Engineer: The surface in question is one face of a small domain: strands carrying several aromatic side chains and one acidic residue, edged by loops rich in valine and proline. The protein is a putative enzyme related to lactoylglutathione lyase, from Streptomyces, and the binder is a nanobody, a single antibody domain that usually makes contact through three loops, CDR1, CDR2 and CDR3. These are the starting sequences.
Target: MGVGGGFPNYAIFYVFVQDVASTVERAQKLGAEVLMAPVSDSAGFTFARLKDTAGHHFGVFSVPAP
Starting binder: QVQLQESGGGLVQAGGSLRLSCAASGNISSNPPMGWYRQAPGKEREFVAGIYGGVTRYADSVKGRFTISRDNAKNTVYLQMNSLKPEDTAVYYCAALTLDRLRSYWGQGTQVTVSS

In silico complex, binder last:
């Protein structure tokens, strides 16, 4: 039941990025684990979840591109 | 449980301005990612502008004319629409992303009509 370095009381925080797919690809090459592959919702927000090499869970997301 | 209420739409002449508001209420975290979208008759809904924190994004067709902003104290986003053109005529929708549920919620829309 511990609290990770990237989470206060909700589980995962999300980092805004310009392009989720390319961010996930770069993170994997640096050793991150993909916990949830990129998906988009009906409004065009895209998200993914990652685990860094130190074990921190975090998300990335983007707003729709023009 | 989550409600988004748009306001500020109306009829305006080309070259004019309007300011839209979208107030978020209910079971939603403060300062969620939010955006404006629009749908003209017979067309698909398109992205107009988005905001998260201090970062904003715009569709190419509105850059330089529209400005999205946020009042964090009121959990409200605004769309300042200047130099309006008849092609901006549409129903404008607000959406907010709930990151804990990975789900977007939508408002009911507000009509903007720009006459030539």

Analyst: On the target, the strand residues are Y14, F16, D41, F45, F47, F61 and S62; the loops bring V17, Q18, S42, A43 and V63 to P66. Binder residues are numbered straight along the chain, not by an antibody scheme. Structures and verdicts alike are computed, and no experiment stands behind them. For the starting binder, the model doesn't settle on any placement against the target.

Engineer: The first design makes one edit in CDR2 of the binder, R57->L. It trades a long, positively charged side chain for a shorter, greasy one. How does it do?

Analyst: It is predicted to be damaging, so the starting binder remains the running best. Neither version has a placement the model trusts, so there are no reliable contacts to compare. The edit removes a positive charge, but whether that is the cause can't be read from these structures.

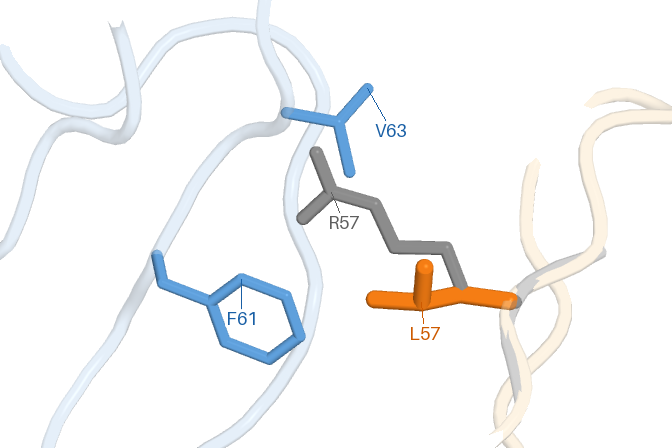
Close-up of the binder edit R57->L, with the old side chain in gray, the new one in orange, and target residues F61 and V63 in blue. The close-ups each come from a single predicted structure, whose polar contacts are dashed; a bond that most other predictions lack is treated as absent in the text.

Engineer: The next design moves to CDR3 with S104->G. That takes away a small hydroxyl side chain and leaves a more flexible backbone. What happens?

Analyst: Computed binding goes down, and the running best stays as it was. Again neither binder is placed with confidence, so the contacts offer no explanation. Serine can hydrogen-bond through its side chain and glycine can't, but nothing here shows what S104 is doing.

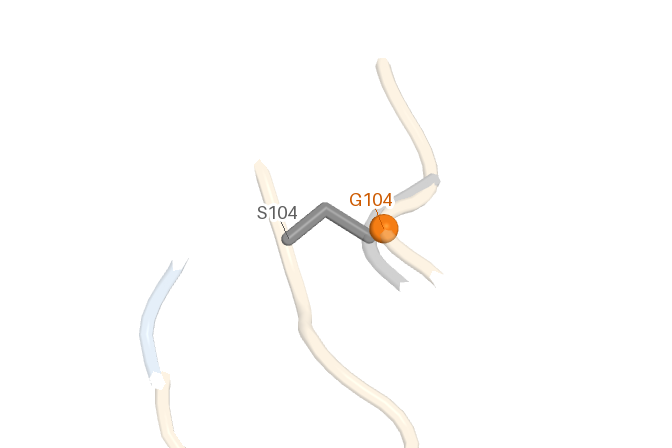
Close-up of the binder edit S104->G, with no target residue close enough to be drawn.

Engineer: Also in CDR3, D100->M replaces a negative charge with a long, flexible, nonpolar side chain. Does that change the prediction?

Analyst: Hardly at all: the edit is predicted to be neutral, and it isn't carried forward. M100 finds no lasting contact with the target, and D100 had no trusted placement to compare it with. A side chain that touches little would be expected to matter little, which fits the result.

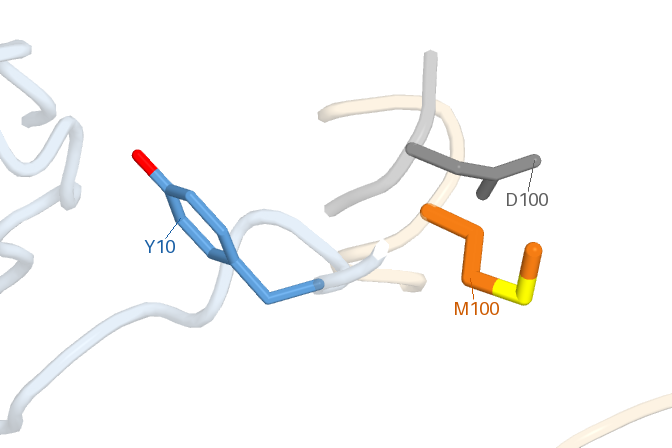
Close-up of the binder edit D100->M, with target residue Y10 drawn.

Engineer: This design joins two edits, Y58->D + L97->F. The first, in CDR2, swaps an aromatic ring for a small acid; the second, in CDR3, swaps a leucine for a larger aromatic side chain.

Analyst: Together they are predicted to stabilize the complex, and this design becomes the running best. The binder now has contacts that can be described. F97 lies against the target's D41, F45 and F47, while D58 only grazes P66. A plausible reason is that an aromatic ring suits a patch that is itself aromatic. Still, the edits arrive together, so the gain can't be assigned to either one.

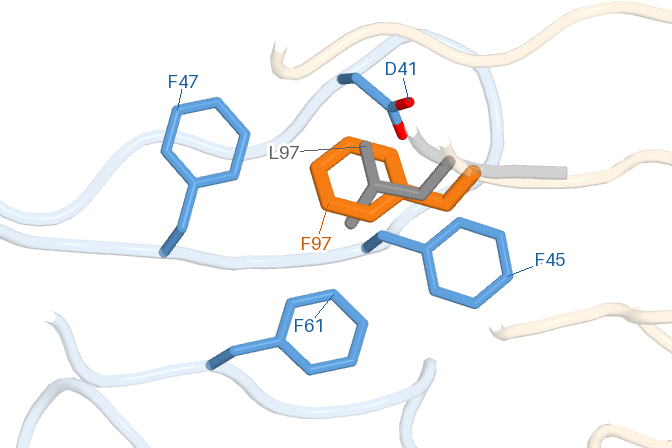
Close-up of the binder edit L97->F, with target residues D41, F45, F47 and F61 drawn.

Engineer: From that running best, the next design changes CDR3 twice, L99->D + R101->S. One edit puts an acid where a leucine was; the other replaces a long positive side chain with a small polar one.

Analyst: This pair is predicted to be severely damaging, and the running best holds. Before the change, L99 rests against the target's Y14 and F61, while R101 has no lasting contact. Afterwards the model loses its trusted placement altogether. The likelier culprit is the charged aspartate, a poor match for two aromatic neighbors, though the design doesn't separate the two edits.

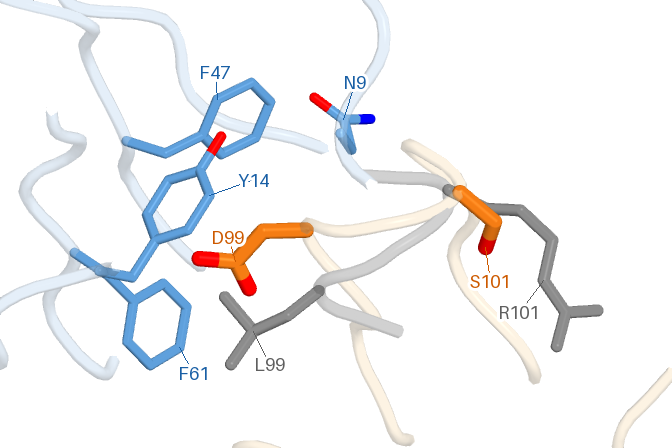
Close-up of the binder edits L99->D and R101->S, the variant laid onto the earlier design's pose, with target residues N9, Y14, F47 and F61 drawn.

Engineer: Now two edits that look small on paper, G35->A + Y52->F. The first adds a methyl group in CDR1; the second removes a hydroxyl in CDR2 and keeps the ring.

Analyst: The prediction falls a long way behind the running best, which is kept. In that running best, Y52 sits against the target's F16 and F61, and G35 just brushes F45. With both edits in place, no placement is reliable. The extra bulk at position 35 may be a problem, but the contacts don't show which edit does the harm.

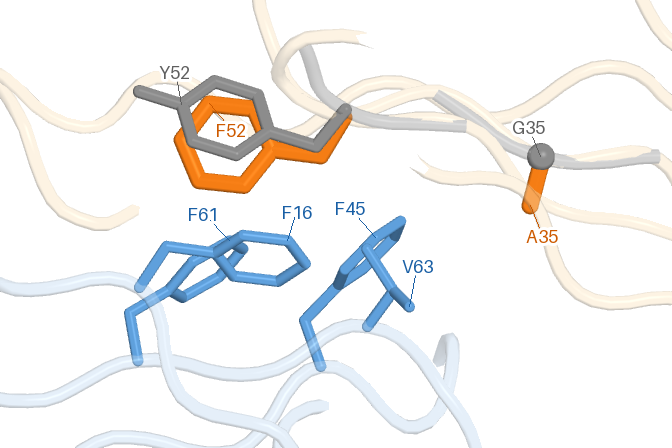
Close-up of the binder edits Y52->F and G35->A, the variant laid onto the earlier design's pose, with target residues F16, F45, F61 and V63 drawn.

Engineer: Back in CDR3, the design L102->I + S104->I puts isoleucine at two positions. One edit only reshapes a greasy side chain, while the other turns a small polar one greasy and bulky.

Analyst: It is predicted to destabilize the complex strongly, so nothing is carried forward. In the running best, L102 lies against the target's Y14 and F47. S104 hydrogen-bonds to the target's D41 twice over, through its backbone and through its side chain. Isoleucine has no polar group to replace that side-chain bond, which probably contributes. The share due to L102->I remains unknown.

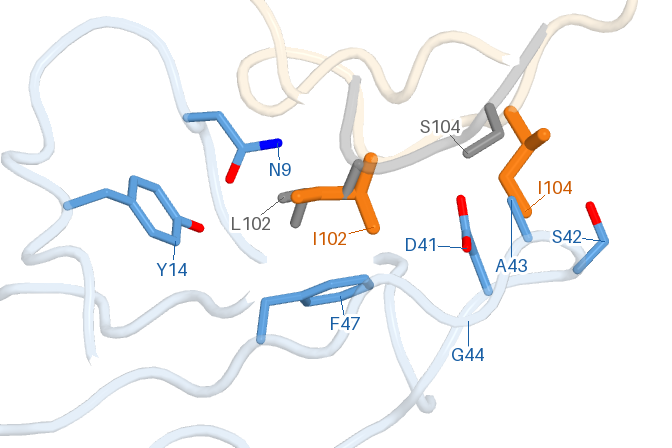
Close-up of the binder edits L102->I and S104->I, the variant laid onto the earlier design's pose, with target residues N9, Y14, D41, S42, A43, G44 and F47 drawn.

Engineer: Position 99 comes up again, this time alone: L99->F, leucine to phenylalanine in CDR3. Does the ring help or hinder?

Analyst: The edit is predicted to be advantageous, and the design with F99 is the new running best. The neighbors don't change: L99 touches the target's Y14 and F61, and so does F99. What differs is the side chain meeting them. A flat aromatic ring probably pairs better with two aromatic residues than leucine does.

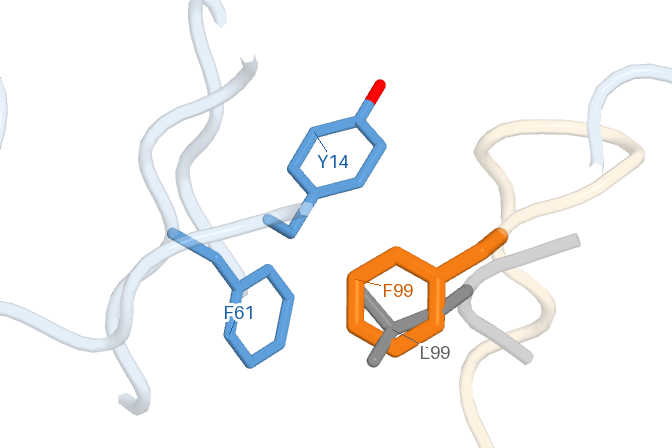
Close-up of the binder edit L99->F, with target residues Y14 and F61 drawn.

Engineer: The next design combines P33->V in CDR1 with F97->Y in CDR3. Valine gives up proline's rigid ring, and tyrosine adds a hydroxyl to the phenylalanine.

Analyst: Expected affinity drops sharply, and the running best stands. There, P33 rests against the target's F45 and F61, and F97 against D41, F45, F47 and F61. The altered binder has no placement the model trusts. Tyrosine's hydroxyl may sit badly among so many phenylalanines, but P33->V could be just as much to blame.

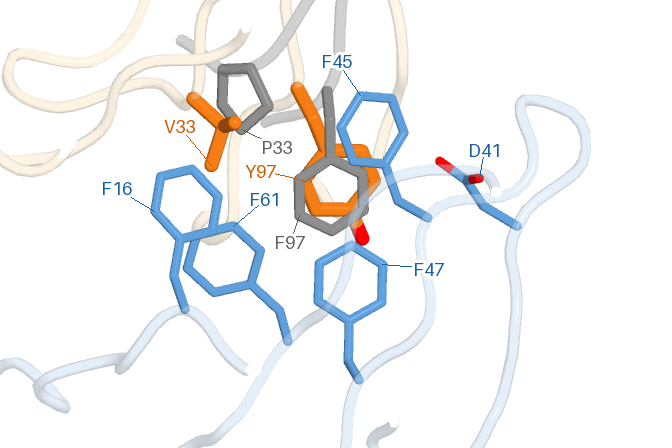
Close-up of the binder edits F97->Y and P33->V, with target residues F16, D41, F45, F47 and F61 drawn.

Engineer: What about F99->M in CDR3? It keeps a large, nonpolar side chain but gives up the aromatic ring for a flexible chain.

Analyst: It comes out behind in the prediction, so F99 stays. M99 still reaches the target's Y14 and F61, the same pair that F99 touches, so the list of contacts alone doesn't account for the loss. The missing aromatic ring is the likeliest reason, in line with the earlier gain from leucine to phenylalanine.

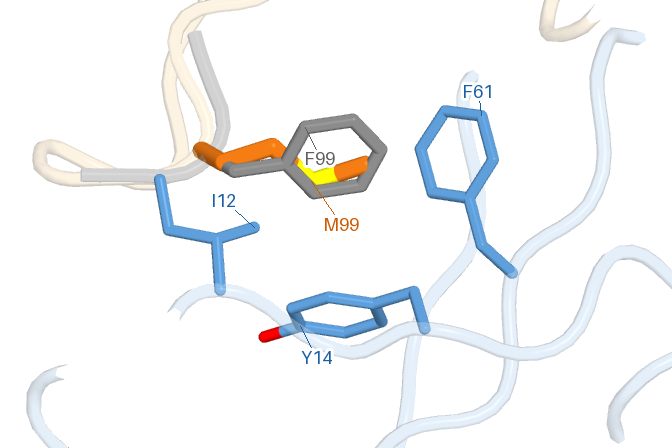
Close-up of the binder edit F99->M, with target residues I12, Y14 and F61 drawn.

Engineer: Here CDR3 takes two edits, F97->L + D100->G. One returns position 97 to its starting leucine; the other removes a charged side chain and loosens the backbone.

Analyst: The pair is predicted to be highly damaging, and neither edit is kept. L97 holds on to the target's F45 and F47 but loses D41 and F61, which F97 also touches. Position 100 has no lasting contact before or after. A new touch between the binder's D60 and the target's P66 doesn't rescue the design. Leucine's smaller size probably explains the lost contacts, although the glycine's effect isn't isolated.

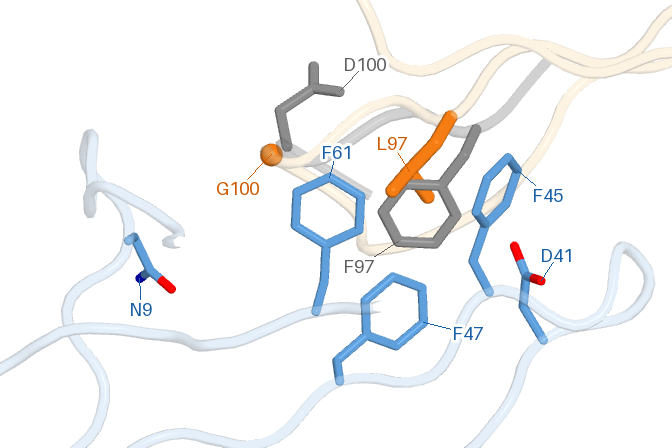
Close-up of the binder edits F97->L and D100->G, with target residues N9, D41, F45, F47 and F61 drawn.

Engineer: In CDR2, R57->Y exchanges a long positive side chain for an aromatic one. The target has plenty of aromatic surface, so how does this edit fare?

Analyst: Computed binding goes down steeply, and R57 is retained. In the running best, R57 lies along the target's V63 and P66. Y57 touches V63 and F45 instead, and the whole binder settles in a different pose. Tyrosine is shorter and uncharged, so it probably can't stand in for arginine at this edge.

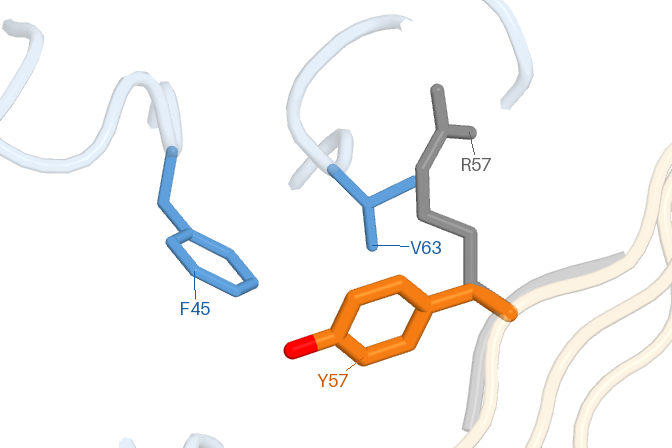
Close-up of the binder edit R57->Y, the old binder laid onto the new pose, with target residues F45 and V63 drawn.

Engineer: Next is L102->N in CDR3, which puts a polar amide in place of a greasy side chain of similar size.

Analyst: The edit is expected to reduce affinity, and the running best is unchanged. L102 now rests against the target's M36 and F47; N102 keeps only F47. Elsewhere, the binder's R57 gains a hydrogen bond to the target's Q18, yet that doesn't make up the difference. Asparagine's polarity is likely a poor match for these nonpolar neighbors.

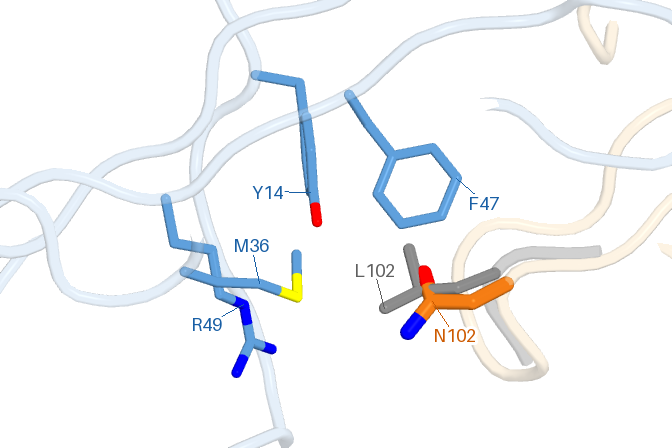
Close-up of the binder edit L102->N, with target residues Y14, M36, F47 and R49 drawn.

Engineer: R57->Y returns with a partner in CDR3: R57->Y + R103->K. The second edit keeps the positive charge and changes the group that carries it.

Analyst: This design is predicted to be damaging too, though less so than R57->Y alone, and it is set aside. Y57 touches the target's V63 but not P66. K103 skims D41 just as R103 did. The binder's F47 picks up P66, while its V55 loses F16. Losing arginine's reach at position 57 may again be the cost. Why the pair fares less badly than the single edit isn't clear from the contacts.

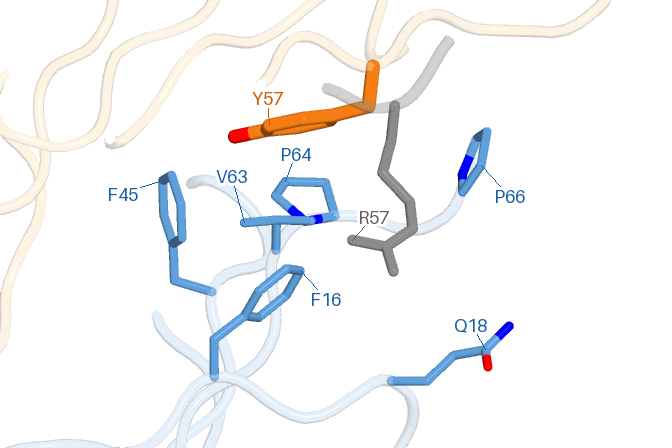
Close-up of the binder edit R57->Y, with target residues F16, Q18, F45, V63, P64 and P66 drawn.

Engineer: Position 104 is edited by itself here, S104->K. A long positive side chain would face the target's acidic D41. Does the charge help?

Analyst: No, the complex is predicted to be strongly destabilized, and S104 stays. The serine's two hydrogen bonds to D41, one from the backbone and one from the side chain, disappear along with any trusted placement. Opposite charges might have been expected to attract, so lysine's much greater size is the more likely obstacle.

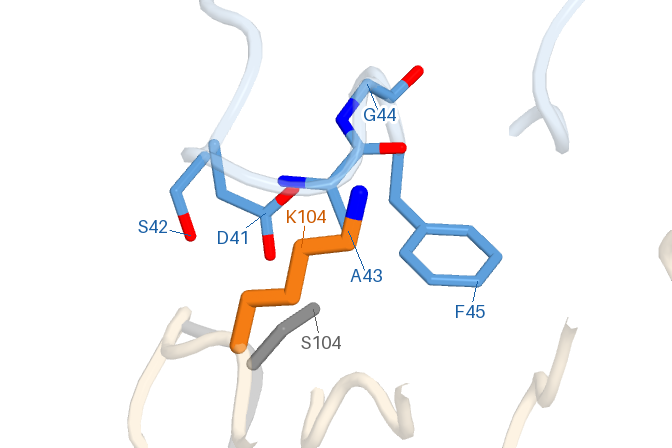
Close-up of the binder edit S104->K, the variant laid onto the earlier design's pose, with target residues D41, S42, A43, G44 and F45 drawn.

Engineer: Larger aromatic side chains have now been tried at several places. L102->F tries one at position 102 in CDR3.

Analyst: This one falls behind in the prediction, and L102 is kept. F102 touches the target's Y14 and F47, whereas L102 touches M36 and F47. The new side chain is still nonpolar, so its larger size is the probable difficulty.

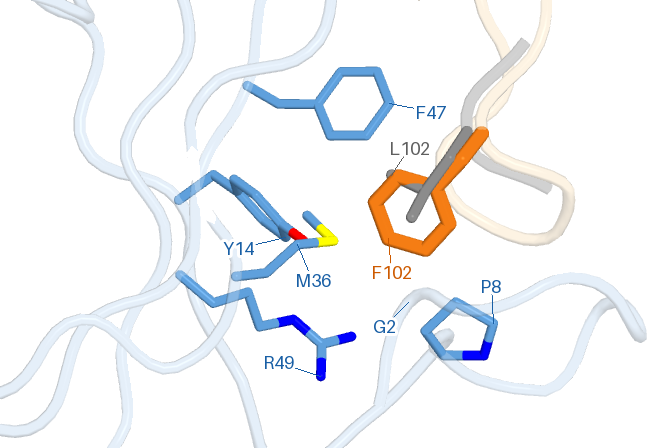
Close-up of the binder edit L102->F, with target residues G2, P8, Y14, M36, F47 and R49 drawn.

Engineer: CDR2 again, with Y52->M. A rigid, partly polar ring gives way to a flexible, nonpolar chain.

Analyst: It comes out ahead in the prediction and becomes the running best. Y52 touches the target's F16 and F61; M52 keeps both and adds S62 and V63. The binder's D60 also gains P66, while P33 loses F45 and V55 loses F16. Methionine's flexibility may let it follow more of this surface, and since the edit stands alone, the gain belongs to it.

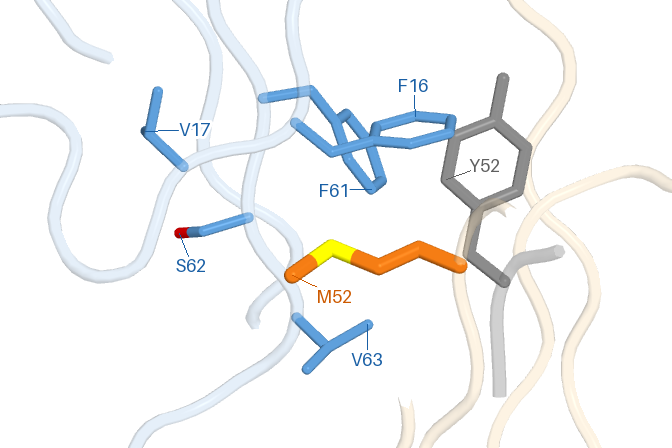
Close-up of the binder edit Y52->M, with target residues F16, V17, F61, S62 and V63 drawn.

Engineer: The design D58->Y restores the starting tyrosine in CDR2, replacing the small acid with a large ring.

Analyst: The change is predicted to be unfavorable, so D58 remains. Either side chain merely brushes the target's P66, so direct contact explains little. Around it, the binder's P33 regains F45 and D60 loses P66, which may be part of the cost. This does isolate position 58: in this setting, aspartate is preferred.

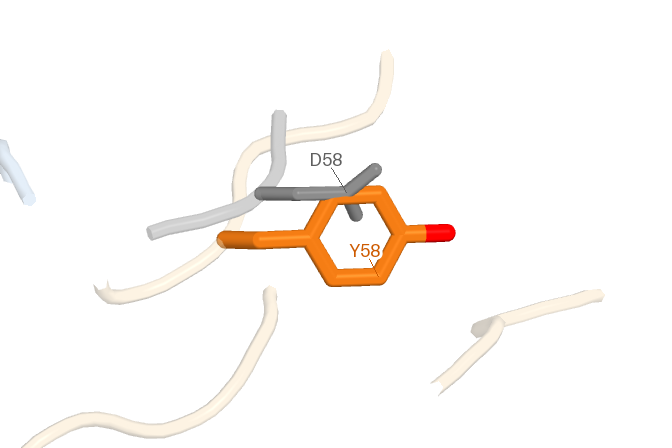
Close-up of the binder edit D58->Y, with no target residue close enough to be drawn.

Engineer: Which design finishes as the overall best, and what does it look like?

Analyst: The one that gained Y52->M. It carries four edits from the start, Y58->D, L97->F, L99->F and Y52->M, and is predicted to be far better than the starting binder. The model has moderate confidence in its interface.
Final binder: QVQLQESGGGLVQAGGSLRLSCAASGNISSNPPMGWYRQAPGKEREFVAGIMGGVTRDADSVKGRFTISRDNAKNTVYLQMNSLKPEDTAVYYCAAFTFDRLRSYWGQGTQVTVSS

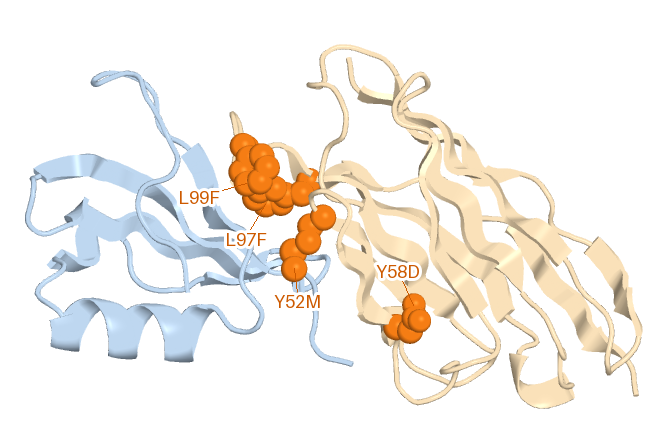
The whole final complex, with the target in pale blue, the binder in pale orange, and the side chains that differ from the start as orange spheres.

Engineer: So what does this target want from a binder?

Analyst: The predictions favor aromatic side chains from CDR3 on the aromatic strands. F99 against Y14 and F61 has the clearest support, since leucine and methionine each do worse there. F97, against D41, F45, F47 and F61, also looks important, but its alternatives were only tried alongside other edits. Position 102 favors leucine against F47: asparagine and phenylalanine both lose ground.

Position 104 favors a small side chain that can hydrogen-bond to D41, and lysine there is strongly disfavored. In CDR2, a flexible, nonpolar M52 is preferred over tyrosine, and D58 over tyrosine. R57 is worth keeping: its side chain reaches the backbone of Q18, V63 and P64, and neither leucine nor tyrosine scores as well in its place. From the framework, the binder's Y37 and W106 hydrogen-bond near A43 and S42, but neither was varied, so their importance is untested.

What the predictions advise against is a polar side chain at 102, bulk at 104, and the loss of arginine at 57. An acid at 99 also looks unwise, though that was tried only with a second edit.